Researcher: The target is the ribosomal processing cysteine protease Prp from Ruminococcus: MTKVDFLLHDGLITGFTITDHAEYGEEGSDILCAAISSAAYMTVNTITDILGIVVGVEVKDGYMEVKLEEEDAPKAKTILDGFQLHIQGLKEEYDEFIKIKISEV

The starting nanobody, numbered sequentially along its chain, is: EVQLVESGGGLVQPGGSLRLSCVGSGRDFRIIGAGWYRQAPGQEPEFLARIGVRGRTTYADSVKGRFTISRDLAKSTVYLQMDYLKPEDTAVYYCNAKFLRSDDDAWGQGTQVTVSS

In silico complex, binder last:
């Protein structure tokens, strides 16, 4: 089960964490994990390399953490909302394999 | 908090039409997926229609071809167009919706539809 936690402050996403990537136990698990990872990297790369915003990123096996400064969150609202929408769409199709959490910070 | 409000119910003659609306409100209340259910007294709740996060629609066989679910994302509103209504469509109709900022669905309070001569 992959867990995606969105960090919110004043109605804006300020970060997210991805943990415990999908555990199909077979070759098929790589497809969902790849879809989540691809969307997450597109989100981060857009924020850092297109929008020019400094982002705290930590990546290790089965774990990704992304954090923005509160003052930068409005600038990345569109891409971060798009990422959340994308994850909601994946959960609709893979309900038993994705858990979404919303955390107020 | 987020809230859903159904409207558009009422009394209609057999063969008539009604359009139900379900409007979301509250902090960050963008609807991204929704469904309609109904319940008559003494019966189990019945799924009617759903529009998913990606826009795909699904209908129960009992209403397929007569009911149409749609949405207006700009108004955060979901609709159920009900045509060729029959007395057996009499029930309380509930909307259910998923919001962008929520990990759970929300439910409305229901709106009464009565199909009678």
């Amino acid at each position: 089960m992959t867990k995606v936690d969105f960090l919110l402050h004043d109605g804006l996403i300020t970060g997210f964490t991805i943990t415990d990537h999908a555990e199909y136990g077979e070759e098929g698990s790589d497809i969902l994990c790849a879809a989540i990872s691809s969307a997450a990297y597109m989100t981060v790369n857009t924020i850092t390399d297109i929008l020019g915003i400094v982002v705290g990123v930590e990546v290790k096996d089965g774990y990704m953490e992304v954090k923005l400064e509160e003052e930068d969150a409005p600038k990345a609202k569109t891409i971060l909302d798009g990422f959340q929408l994308h994850i909601q769409g994946l959960k609709e199709e893979y309900d038993e394999f994705i858990k979404i959490k919303i955390s107020e910070v | 908090e987020v809230q859903l409000v159904e409207s558009g119910g009422g009394l209609v003659q057999p063969g008539g039409s009604l359009r139900l609306s379900c409007v979301g409100s509250g902090r960050d209340f963008r609807i991204i997926g929704a469904g309609w259910y109904r319940q008559a007294p003494g019966q189990e709740p019945e799924f009617l229609a759903r529009i998913g996060v990606r826009g795909r629609t699904t209908y129960a066989d009992s209403v397929k071809g007569r009911f149409t679910i749609s949405r207006d994302l700009a108004k955060s509103t979901v609709y159920l167009q009900m045509d060729y209504l029959k007395p057996e469509d009499t029930a309380v109709y509930y909307c259910n919706a998923k919001f962008l900022r929520s990990d759970d669905d929300a439910w409305g309070q229901g709106t009464q539809v009565t199909v009678s001569s």

Modeller: All structures and binding outcomes here are computed predictions, not measurements.

Researcher: The first round makes R50->L and R54->L in the binder's CDR2. Do they make it a better binder?

Modeller: No, a far worse one is predicted. R50 forms a salt bridge with the target's E92, while R54 only grazes the nearby helix. With both leucines, no reliable pose emerges. Losing positive charge beside a glutamate-bearing patch is a plausible cause, though the edits can't be separated.

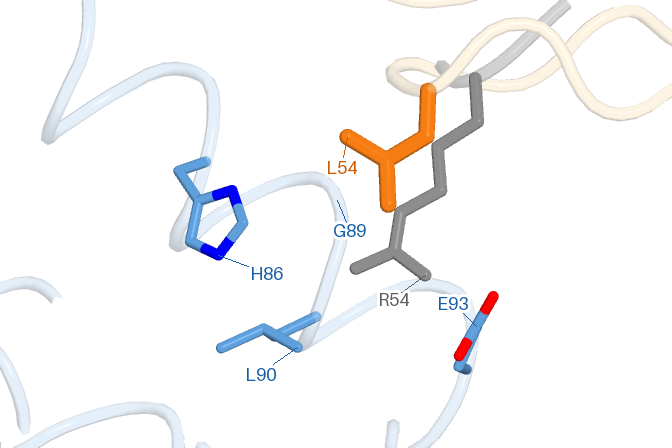
R54->L near target H86, G89, L90 and E93, with the old side chain gray, the new one orange and target residues blue. Dashes in these pictures mark polar contacts in a single prediction; the text follows the consensus of the predictions, so the two can differ.

Researcher: Would you expect A34->G in CDR1 and D103->E in CDR3 to help it engage the target?

Modeller: Yes, they should help, and this becomes the running best. Position 34 makes no steady contact either way. D103 rests against the target's I100, whereas the longer glutamate lies against target K101 and I102 and hydrogen-bonds to the I102 backbone. Binder V53 loses its contact with target Q88. The extra reach may suit that strand, but A34->G could also contribute.

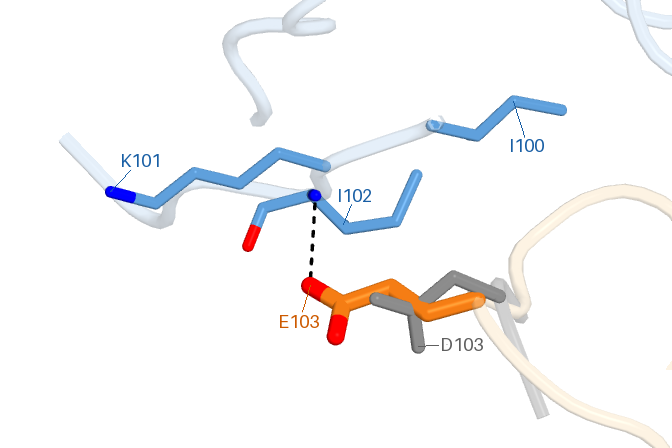
D103->E beside target I100, K101 and I102.

Researcher: Does R101->Y in CDR3 improve complementarity?

Modeller: No, predicted binding worsens sharply. Although close to the target's positive K77, the arginine packs against target L8 and I13, salt-bridges D81, and hydrogen-bonds to Q84 and the G11 backbone. Tyrosine keeps the packing and bonds to K77 and D81, but gives up the salt bridge and both original hydrogen bonds. Binder L100 also loses its backbone bond to target Q88. Arginine's charged tip, with its several donors, seems hard to replace.

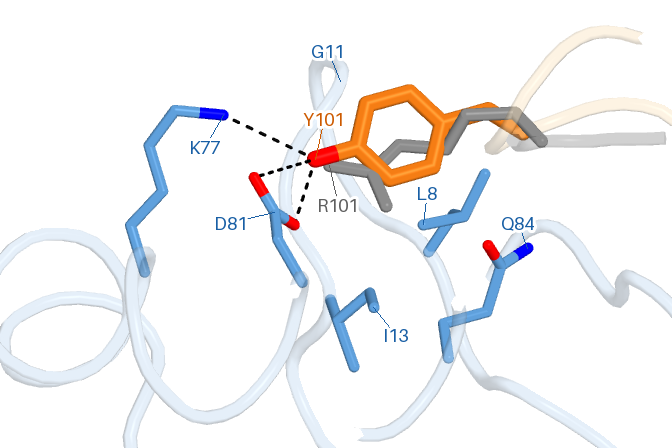
R101->Y among target L8, G11, I13, K77, D81 and Q84.

Researcher: Do R54->M and L100->K, in CDR2 and CDR3, make a better binder?

Modeller: No, the prediction is far worse. In the running best, R54 salt-bridges the target's E93, and L100 sits against target D81, Q84 and L85. The variant has no dependable pose. It removes one charge pair and puts a charge where leucine packed, and either could be costly.

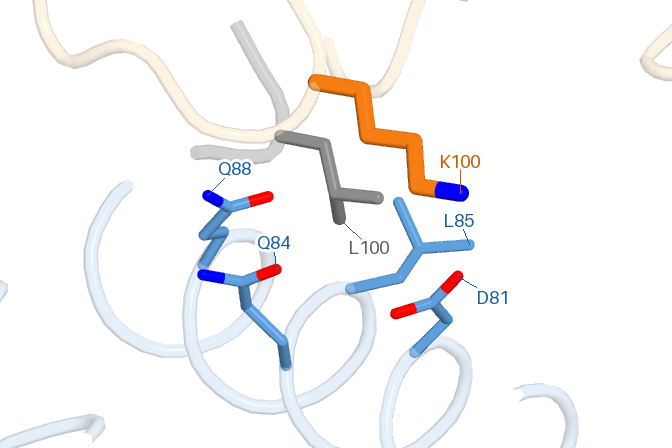
L100->K beside target D81, Q84, L85 and Q88.

Researcher: Should F99->P in CDR3 help engagement?

Modeller: No, it should hinder it. Both residues only brush the target's Q88, so contacts don't explain the drop. Proline restricts the backbone and may disturb the loop just before the binder's L100.

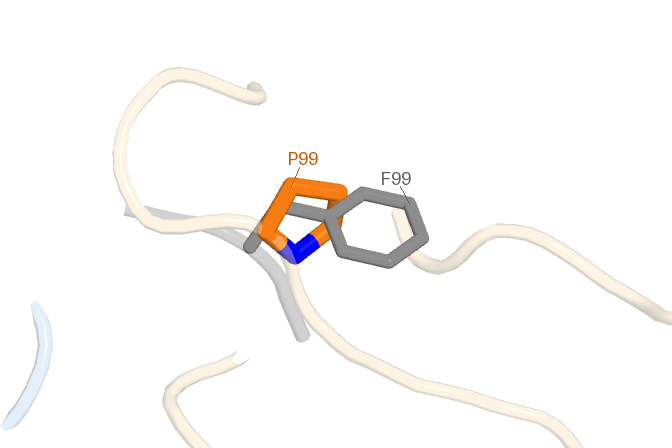
F99->P, with no target residue close enough to draw.

Researcher: Do V53->K in CDR2 and L100->D improve the fit?

Modeller: No, modelled binding worsens greatly. V53 nestles against the target's G89 and E92, with a backbone hydrogen bond to E92. With both hydrophobic side chains now charged, no convincing pose remains. Aspartate might be repelled by target D81, and lysine might be too long for valine's place.

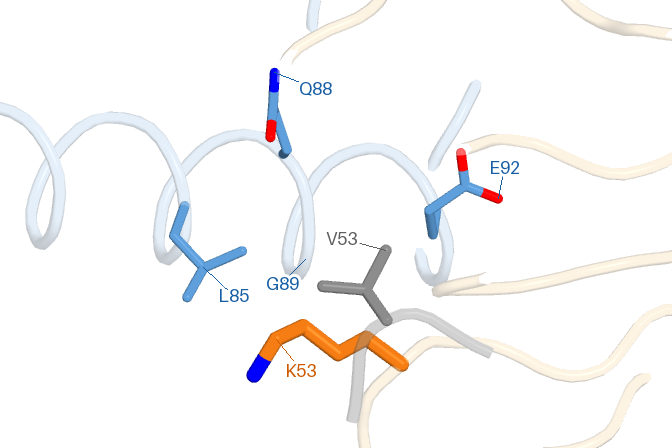
V53->K beside target L85, Q88, G89 and E92.

Researcher: Is the binder better with L100->T and E103->W?

Modeller: No, it is predicted to be much worse, and it can't be placed with confidence. Threonine offers less nonpolar surface to the target's L85, while tryptophan replaces the carboxylate at target I102 with a bulky ring. The blame can't be divided.

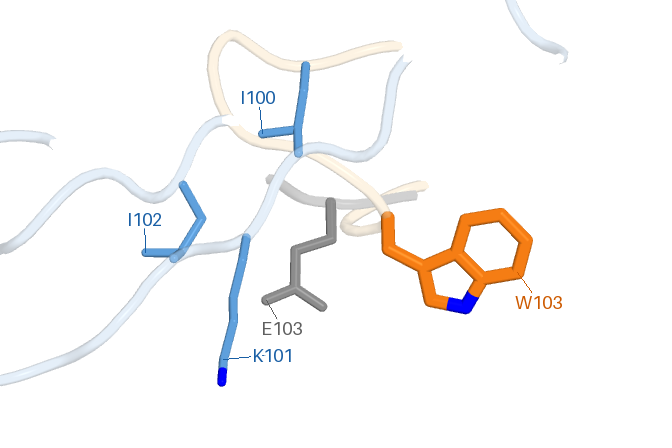
E103->W near target I100, K101 and I102, with the variant laid onto the earlier design's pose.

Researcher: Would you expect G33->S in CDR1 and D105->P in CDR3 to help engagement?

Modeller: Yes, they should, and both join the running best. Serine lightly touches the target's E92, where glycine had no steady contact, and position 105 has none before or after. Binder K98 gains a hydrogen bond to target Q88. Both edits reduce backbone freedom and may steady the loops, though neither is tested alone.

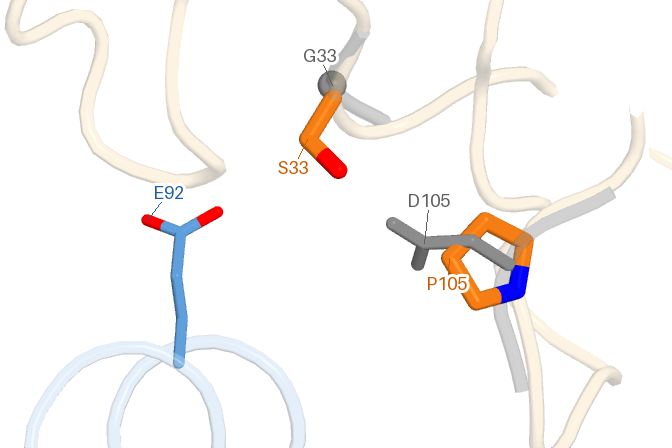
G33->S and D105->P, with target E92.

Researcher: Do R101->Y and S102->L together improve complementarity?

Modeller: No, computed binding falls steeply. Tyrosine again forfeits the salt bridge to the target's D81. S102 has a backbone hydrogen bond to target Q88, but leucine merely skims Q88 and I102, and binder K98 and L100 lose their bonds to Q88 too. Tyrosine was already damaging alone, so leucine's share is unclear.

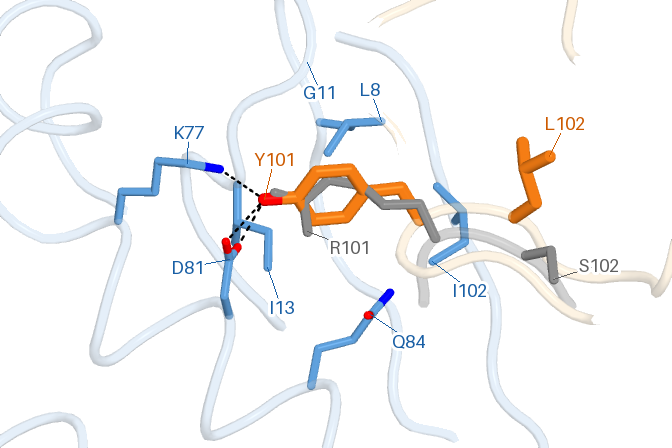
R101->Y and S102->L among target L8, G11, I13, K77, D81, Q84 and I102.

Researcher: Do R54->L and R101->N make a better binder?

Modeller: No, a worse one is predicted. R54 only grazes the helix here, and leucine makes no steady contact. Asparagine retains packing with the target's L8 and hydrogen bonding to Q84, but loses G11, I13 and D81, probably because it is short and neutral. Binder S33 gains a bond to target E92, while L100 loses its bond to Q88.

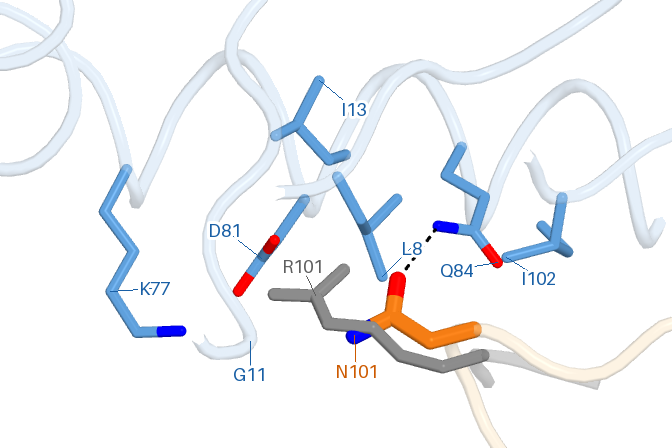
R101->N among target L8, G11, I13, K77, D81, Q84 and I102.

Researcher: Would you expect D28->G in CDR1 to help it engage?

Modeller: Yes, it should help, and it enters the running best. Neither residue contacts the target steadily, and binder R101 even loses its packing with target I13, so contacts don't account for the gain. Removing a negative charge or freeing the loop might matter.

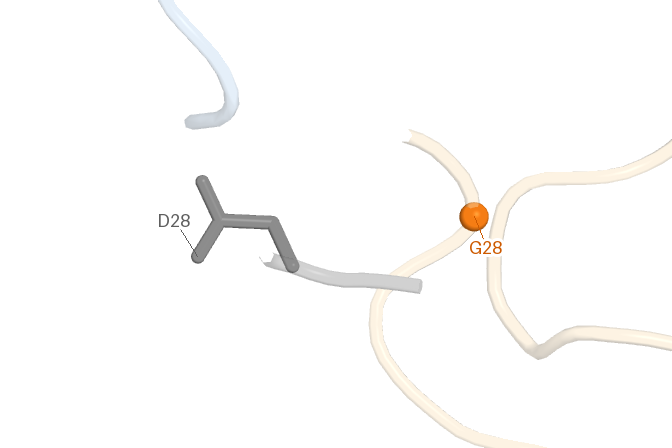
D28->G, with the old binder laid onto the new pose and no target residue close enough to draw.

Researcher: Do F29->D in CDR1 and R101->T improve the interface?

Modeller: No, predicted binding is much weaker. F29 brushes the target's K77 and D81, while aspartate has no steady contact. Threonine keeps only the packing with target L8. Binder R54 gains contact with target G89, and L100 a backbone bond to Q84, but these apparently don't compensate. The result fits a need for arginine's polar network, though F29->D may contribute.

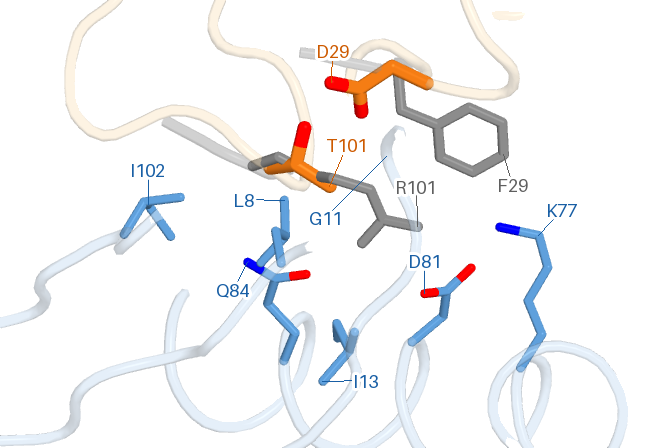
R101->T and F29->D, with target L8, G11, I13, K77, D81, Q84 and I102.

Researcher: Is it a better binder with F29->M and V53->M?

Modeller: No, a far worse one in the predictions. M29 loses phenylalanine's light touch, and binder L100 stops packing against the target's D81. M53 keeps all of valine's contacts, now with target L85, Q88, G89 and E92. These modest shifts don't readily explain so large a fall.

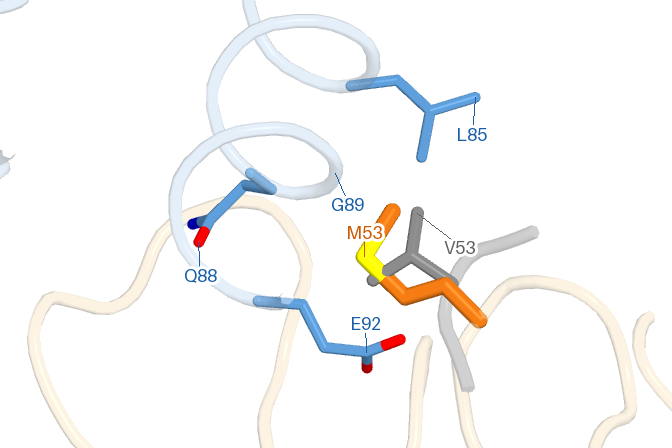
V53->M against target L85, Q88, G89 and E92.

Researcher: Should R50->P with V53->M help engagement?

Modeller: No, it should hinder it severely. Proline loses the salt bridge to the target's E92 and may distort the binder's backbone. Methionine again preserves valine's contacts, yet it features in both poor results, so a compact side chain may fit better. It is never isolated, however.

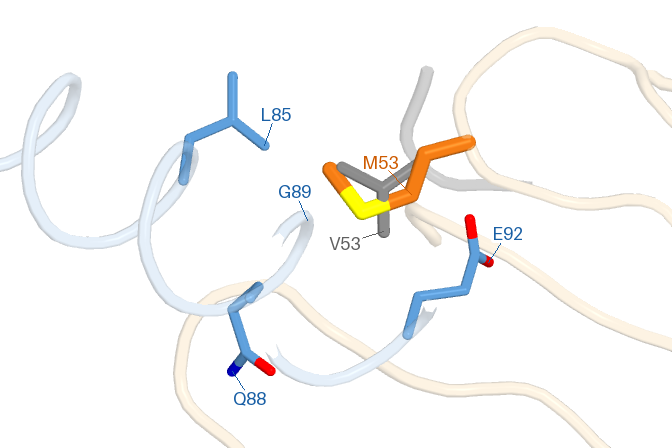
V53->M beside target L85, Q88, G89 and E92.

Researcher: Do F29->W and S102->Y improve complementarity?

Modeller: No, modelled binding worsens markedly. Tryptophan packs against the target's D81, but binder L100 loses that contact. Tyrosine only skims target Q88 and I102, without serine's backbone bond to Q88. Leucine lost that bond too, suggesting that bulk at position 102 shifts the backbone.

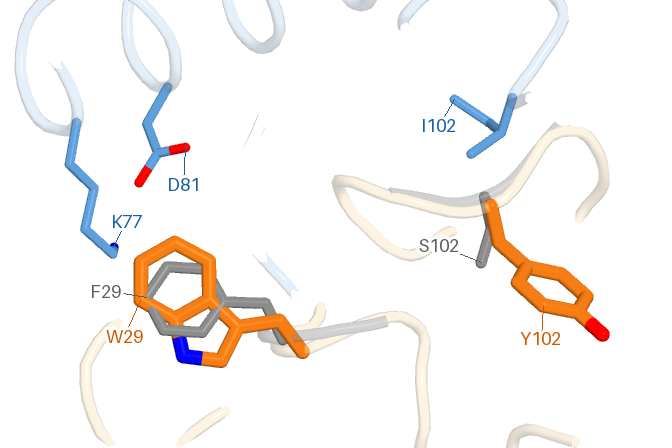
F29->W and S102->Y, with target K77, D81 and I102.

Researcher: Does L100->F alone make a better binder?

Modeller: No, the prediction is far worse, with no trustworthy pose. Leucine packs against the target's D81, Q84 and L85 while its backbone bonds to Q88. Phenylalanine is also hydrophobic, so this spot probably demands leucine's size and shape as well.

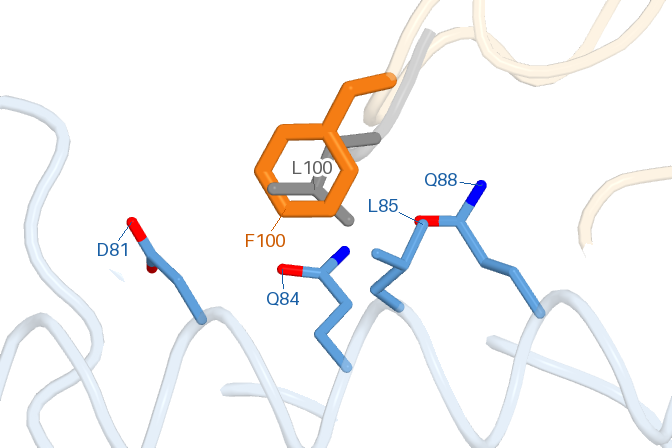
L100->F beside target D81, Q84, L85 and Q88.

Researcher: Would you expect I32->S in CDR1 and S102->Q to help it engage?

Modeller: No, they should hinder it greatly. I32 lies against the target's L85 and Q88, and S102 bonds to Q88, but the variant finds no reliable placement. Serine removes hydrophobic cover and glutamine adds bulk, so either could be responsible.

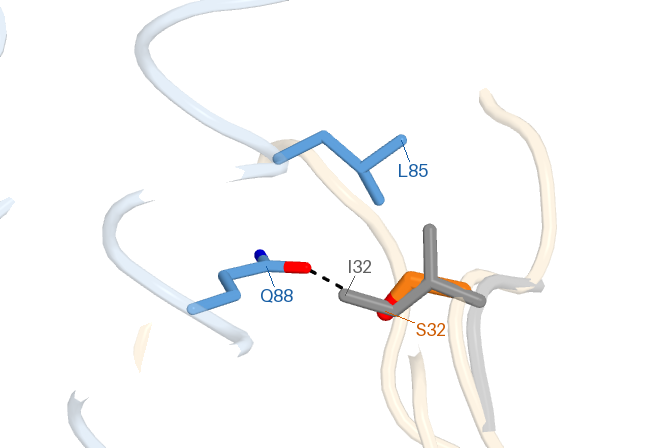
I32->S beside target L85 and Q88.

Researcher: Does L100->R improve the fit?

Modeller: No, predicted binding drops sharply, again without a dependable pose. Arginine could in principle pair with the target's D81, but binder R101 already does. As with every replacement here, losing leucine's close fit against the helix is a likely cost.

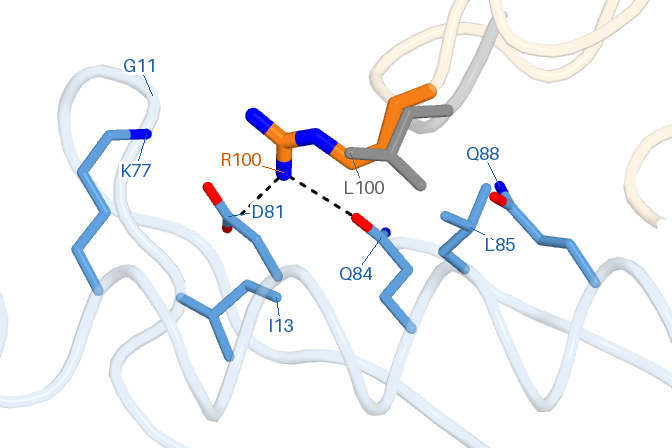
L100->R among target G11, I13, K77, D81, Q84, L85 and Q88.

Researcher: Do R54->L and E103->D make a better binder?

Modeller: No, a much worse one is predicted. Leucine trades the salt bridge with the target's E93 for a faint touch on E92. The shorter aspartate keeps its packing and hydrogen bond with target I102 but loses target K101. Both losses may count.

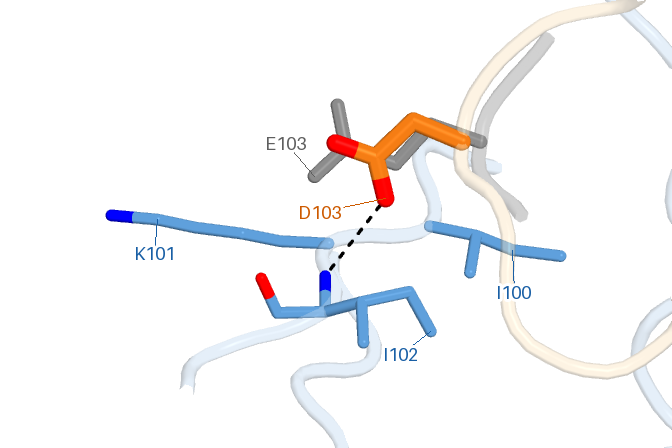
E103->D beside target I100, K101 and I102.

Researcher: Which design is best overall?

Modeller: The one carrying D28->G, G33->S, A34->G, D103->E and D105->P. It is predicted to bind far better than the start, with a confidently modelled interface: EVQLVESGGGLVQPGGSLRLSCVGSGRGFRIISGGWYRQAPGQEPEFLARIGVRGRTTYADSVKGRFTISRDLAKSTVYLQMDYLKPEDTAVYYCNAKFLRSEDPAWGQGTQVTVSS

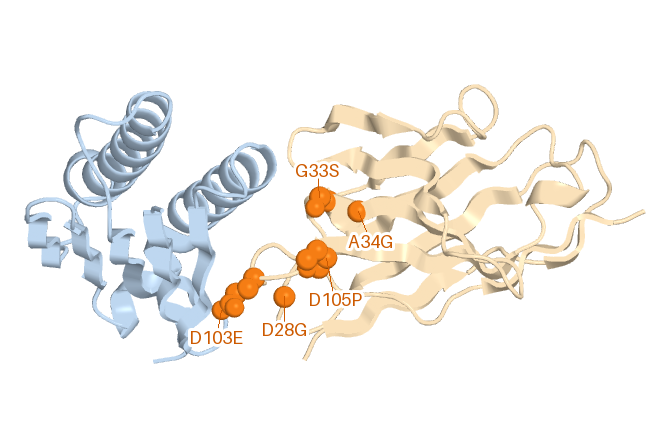
The whole final complex, with the target pale blue, the binder pale orange and side chains that differ from the start as orange spheres.

Researcher: What does this target want from a binder?

Modeller: The predictions favor a close fit along the target helix from D81 to E93. The clearest preferences, supported by single edits, are leucine at binder position 100, against target L85, and arginine at 101, linking target D81, Q84 and G11.

Paired edits suggest keeping the binder's compact hydrophobic I32 and V53 on that helix, its R50 and R54 facing target E92 and E93, and its E103 reaching the strand at target K101 and I102. A small residue at 102 appears to preserve hydrogen bonding to target Q88, which binder K98 and the L100 backbone also engage.

The predictions disfavor charged or aromatic replacements at 100, neutral ones at 101, bulk at 102 and proline at 99. They leave most room for change at loop positions with little direct contact, such as 28, 33, 34 and 105.